The site on this target, a DUF3263 domain-containing protein from Corynebacterium, mixes charge with small patches of nonpolar surface. Arginines and lysines lie close to exposed leucine, proline and valine side chains, on both helix and loop. A binder has to cover the nonpolar parts without stranding the polar groups beside them. Nothing here has been tested in the lab: the structures and all changes in binding are computed predictions.

Target sequence: MSQLSEHDKAILELEKKRFVQSGRKEEAIRSLGTTPVRYYQRLNELIDLPLAAEREPLLIARLRRLRERRS

Starting design, an 89-residue minibinder: SSLPMTLYAIAVVLTFLYIAIKDGSKELLNLIIQFIKQIIALRKEYREQGEEMPDEALEDSVQTFIMVFLENRKLRKLRKAKGGKKNNN

The binder meets the target with its second and third helices. Helix 2 and the loop after it lie against the target's loop at K17, R18 and V20, while helix 3 lies along the target's helix from P57 to R69. All edits are to the binder, and each mutant is built from, and compared with, the best design so far.

## Y46L and F65Q

The mutant combining Y46L in helix 2 with F65Q in helix 3 is a poorer predicted binder. In the starting design, Y46 rests against the target's R18 and V20, and F65 covers the target's L58. The edits remove both rings and put a polar amide where a leucine was being covered. Either could be costly, but the mutant cannot be placed reliably on the target, so its contacts are unknown. The starting design stays.

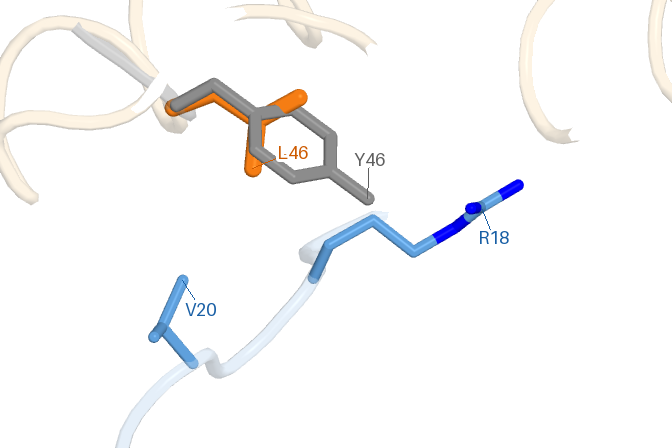
Y46L laid onto the earlier design's pose near target R18 and V20, with the old side chain gray, the new one orange and target residues blue. Only one of the repeated predictions is pictured each time, with dashes for its possible hydrogen bonds; the discussion ignores those that don't recur across predictions.

## F16A and F65M

With F16A and F65M, the modelled interaction gets stronger. Position 16, in helix 1, has no consistent contact with the target as either phenylalanine or alanine. M65 lies against the target's L58, as F65 did. A flexible, nonpolar methionine may fit that leucine more comfortably, but the contacts show no difference and neither edit is tested alone. Both are kept, making this the best design so far.

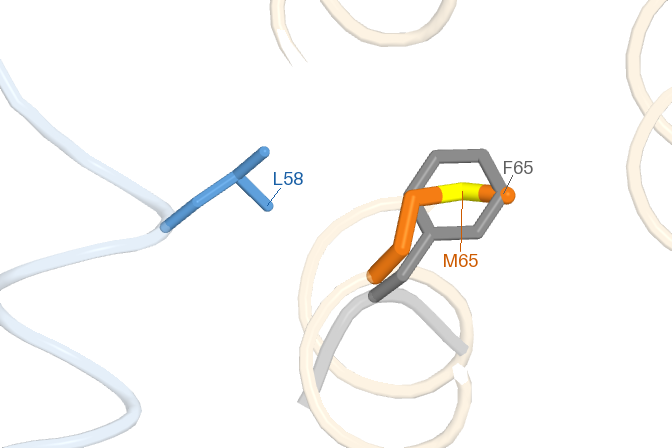
F65M beside the target's L58.

## Q34R

Q34R, in helix 2, is expected to enhance affinity. The glutamine only grazes the target's R55, P57 and L58. The longer arginine hydrogen-bonds to the backbone of R55 and lies against P57. Elsewhere, binder E45 gains a salt bridge to target K17, and binder F35 loses contact with L58. Extra reach may help, though these other shifts leave the source of the gain uncertain. R34 joins the design.

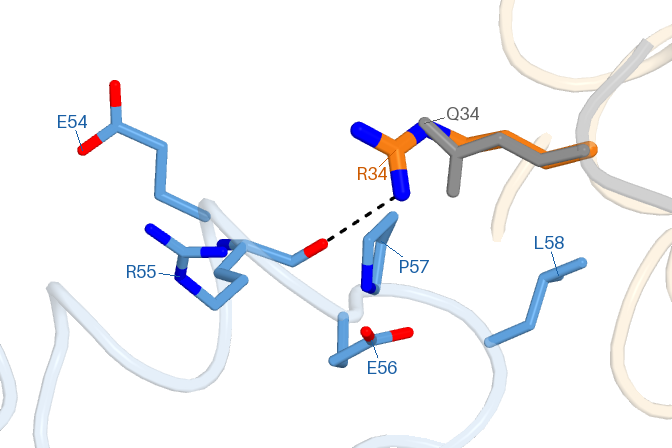
Q34R beside the target's E54 to L58 segment.

## E45L and E51Q

For E45L together with E51Q, predicted binding is much weaker. E45, in helix 2, touches the target's K17 and forms a salt bridge with it, while E51, in the following loop, just brushes the target's V20. The pair removes two negative charges near a basic loop, and leucine offers no polar group in exchange. With no dependable model of the complex, the cause stays open. Neither edit is kept.

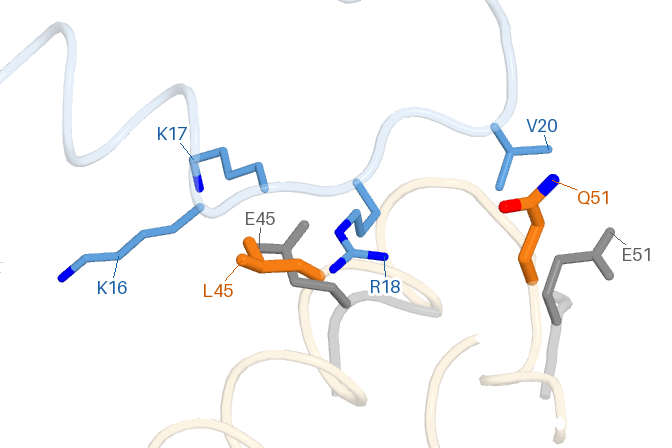
E45L and E51Q laid onto the earlier design's pose, near target K16, K17, R18 and V20.

## E51R

E51R leaves predicted binding essentially unchanged. The arginine rests on the target's V20, which the glutamate hardly reaches. Since reversing the charge has so little effect, this loop position probably does not depend on being acidic, which casts some suspicion on E45L in the previous pair. The design retains E51.

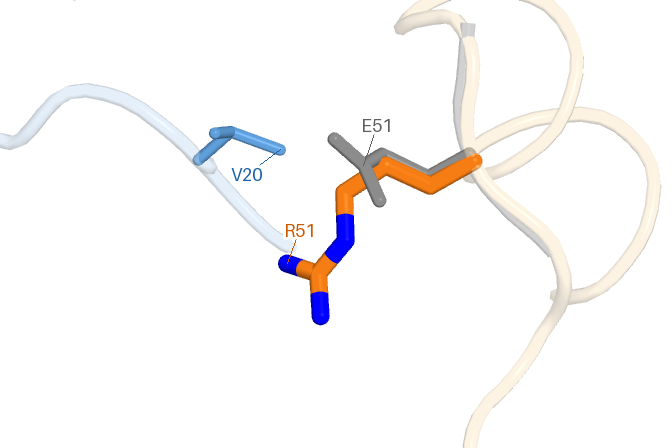
E51R next to the target's V20.

## E45N

The predicted effect of E45N is strongly positive. Asparagine gives up the salt bridge to the target's K17, but still touches that residue and adds a hydrogen bond to the backbone of R18. Binder Q38 also comes into contact with target L58, and binder E51 settles onto V20.

An exposed salt bridge to a mobile lysine is often worth little, because water competes for both charges. A short amide bonded to the main chain may fix the binder's position more precisely. This mutant becomes the best design so far.

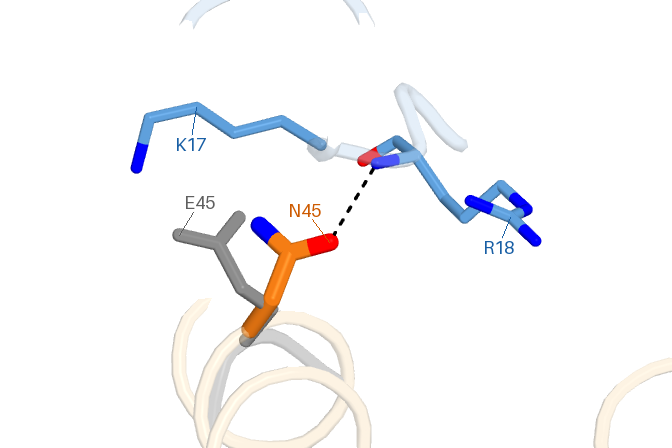
E45N with the target's K17 and R18.

## R34E

Predicted affinity is about the same with R34E. The glutamate loses arginine's hydrogen bond to the target's R55 backbone and its contact with P57, and only skims L58. Those arginine contacts therefore seem dispensable, at least with N45 in place, and they are an incomplete explanation for the earlier gain from Q34R. R34 remains.

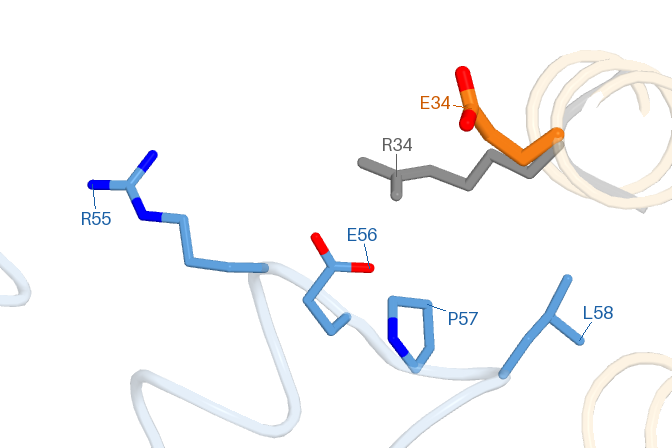
R34E near the target's R55, E56, P57 and L58.

## Q63N

Q63N, in helix 3, makes no appreciable difference to the modelled interaction. Q63 hydrogen-bonds to the target's R65, whereas asparagine, one methylene shorter, scarcely reaches it. The bond may be easy to spare because binder D60 and T64 also engage that arginine in the best design so far. Q63 is left in place.

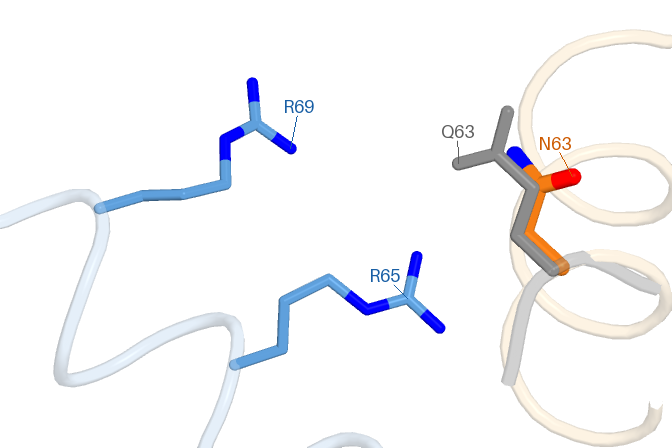
Q63N near the target's R65 and R69.

## L42F

L42F, in helix 2, is expected to reduce affinity sharply. Leucine and phenylalanine both lie against the target's R18, and binder N45 gains a nonbonded contact with the same residue, so the contacts alone do not explain the drop. Aromatic rings often pair well with arginine, but here a broad, rigid ring may fit the available space less well than leucine. The edit is dropped.

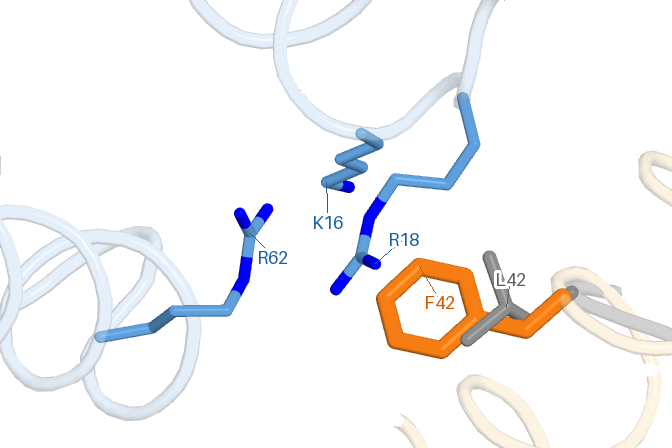
L42F among the target's K16, R18 and R62.

## N45Y and E51W

Pairing N45Y with E51W gives a much poorer predicted binder. Before the edits, N45 touches the target's K17 and bonds to the R18 backbone, and E51 sits against V20. Tyrosine is unlikely to reproduce the short amide's geometry, and two large rings could crowd the target's loop. This is conjecture, since the mutant's position on the target is uncertain and the edits come together. Both are discarded.

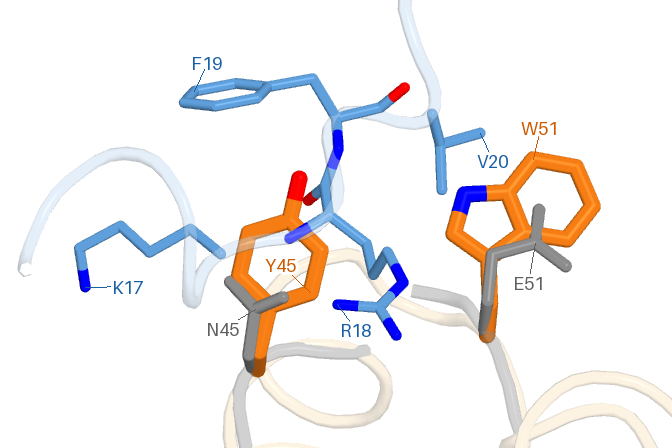
N45Y and E51W laid onto the earlier design's pose, beside the target's K17 to V20 segment.

## Q49K and V68M

The modelled interaction gets far weaker with Q49K and V68M. Q49, in helix 2, hydrogen-bonds to the backbone of the target's R18 and V20 and also leans on V20. V68, in helix 3, sits against the target's L58. Lysine cannot both donate and accept hydrogen bonds as an amide does, and methionine needs more room than valine. No trustworthy arrangement emerges to show which matters, and the design keeps Q49 and V68.

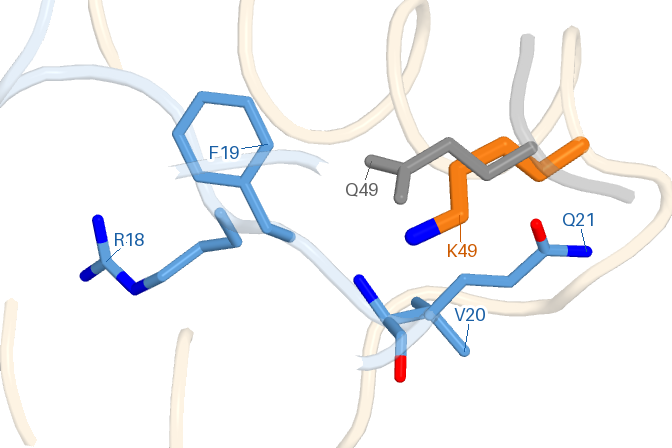
Q49K laid onto the earlier design's pose, near target R18, F19, V20 and Q21.

## L42Y

With L42Y, predicted binding is weaker, though the loss is smaller than with phenylalanine. Tyrosine keeps leucine's contact with the target's R18. Binder N45 now also presses against R18, and binder Q49 against F19. Again the contacts offer no clear cause, but two aromatic replacements faring poorly suggest that this position suits a compact aliphatic side chain. L42 stays.

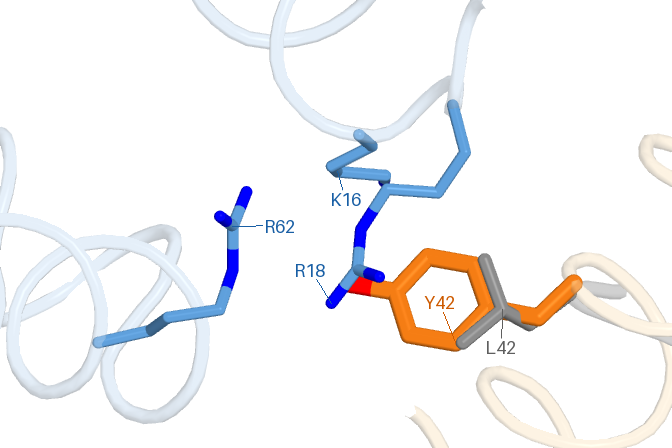
L42Y with the target's K16, R18 and R62.

## Y46W and T64W

Y46W combined with T64W has a large negative predicted effect. Y46 covers the target's R18 and V20. T64, in helix 3, nestles among the target's L58, A61 and R62 and hydrogen-bonds to R65. Tryptophan could be too bulky at either position, particularly in place of a small, closely surrounded threonine. The mutant has no well-defined placement to check this against, and it is set aside.

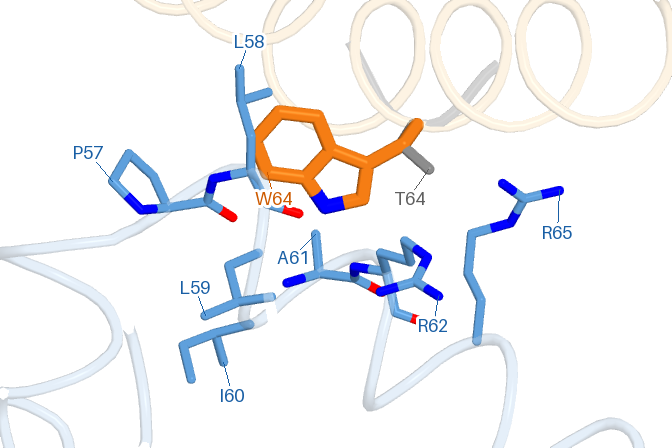
T64W laid onto the earlier design's pose, against the target's helix from P57 to R65.

## Q49N

Q49N makes a far poorer predicted binder. Asparagine still touches the target's V20, but glutamine's hydrogen bonds to the R18 and V20 backbone are gone. Other binder residues shift too: R34 leaves target P57, L42 leaves R18, and E51 trades V20 for a salt bridge to R18, while F35 picks up L58 and V68 picks up P57.

The amide chemistry is the same, so length is the likely issue. Glutamine appears to reach the backbone with the rest of the interface properly seated. Q49 is retained.

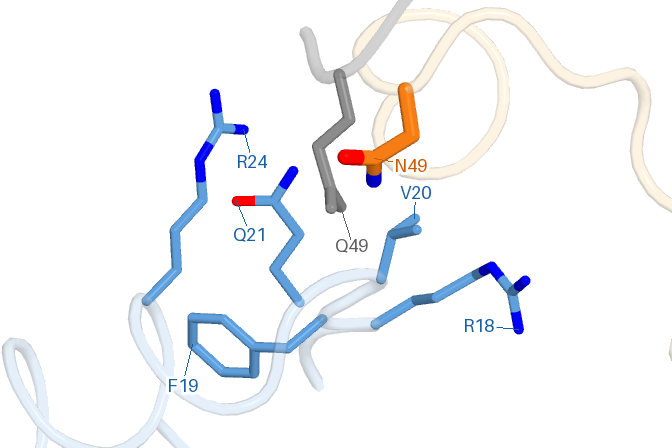
Q49N near the target's R18 to Q21 segment and R24.

## T64L

T64L is roughly neutral for predicted affinity. Leucine keeps contact with the target's A61 and R62, loses L58, and rests against R65 instead of hydrogen-bonding to it. Binder M67 loses its own contact with R65. Nonpolar contact with the arginine may offset these losses, so the threonine hydroxyl looks optional. With no gain, T64 stays.

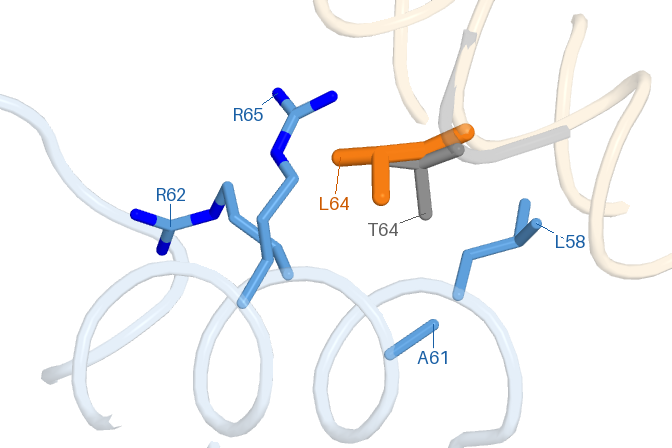
T64L among the target's L58, A61, R62 and R65.

## D60Y

D60Y, in helix 3, greatly weakens the modelled interaction. The aspartate forms salt bridges with the target's R62 and R65, and its backbone hydrogen-bonds to R65. Tyrosine loses these bonds and instead spreads over target R62, R65, L66 and R69. Binder F35 gains contact with target L58 as binder T64 loses it. Broader contact apparently cannot replace a negative charge amid these arginines, and the edit is not adopted.

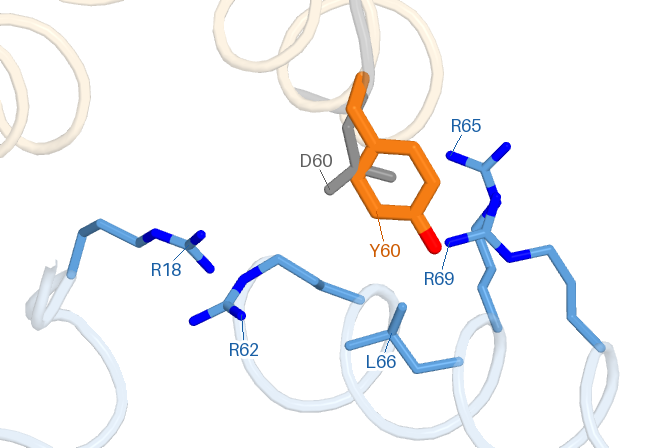
D60Y near the target's R18, R62, R65, L66 and R69.

## D60T

For D60T the predicted effect is negative, though milder than for tyrosine. Threonine makes only glancing contact with the target's R65, without aspartate's salt bridges or backbone hydrogen bond, and binder F35 again touches target L58. Since both a small and a large neutral residue do worse, the missing charge is the likely common cause, with tyrosine's bulk perhaps adding to the cost. D60 is kept.

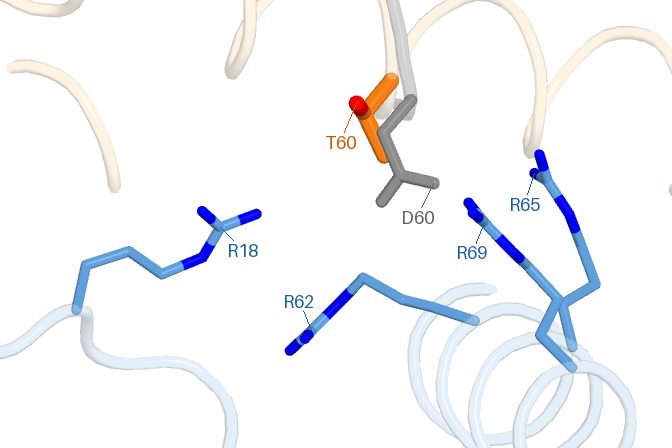
D60T near the target's R18, R62, R65 and R69.

## What this target wants

The best design overall is the E45N mutant, which also carries F16A, F65M and Q34R. It is a far better predicted binder than the starting design, and its interface is modelled with confidence.

Final design: SSLPMTLYAIAVVLTALYIAIKDGSKELLNLIIRFIKQIIALRKNYREQGEEMPDEALEDSVQTMIMVFLENRKLRKLRKAKGGKKNNN

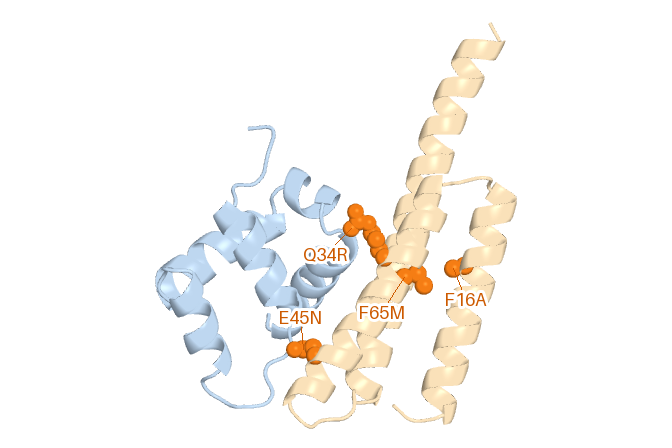
The whole final complex, with the target pale blue, the binder pale orange and side chains that differ from the start shown as orange spheres.

At the target's K17 to V20 loop, the predictions favor amides of the right length to bond to the backbone: asparagine at binder position 45 and glutamine at 49. Next to them, leucine is preferred at 42, against target R18. Binder Y46 covers R18 and V20, although its replacements are only tested in pairs.

On the target's helix, the predictions favor an acidic residue at binder position 60, facing R62 and R65. Binder position 64 accepts threonine or leucine, and nonpolar M65 and V68 cover target L58, though neither is isolated by a single edit. Binder positions 34, 51 and 63 look more forgiving, with the first two tolerating either charge.

The predictions argue against rings at binder position 42, a shorter amide at 49 and a neutral residue at 60. Large aromatics at 45, 51, 46 and 64 also warrant caution, on the evidence of paired edits. Added bulk brings no predicted gain at these positions, and the clearest support goes to well-placed polar groups at 45, 49 and 60.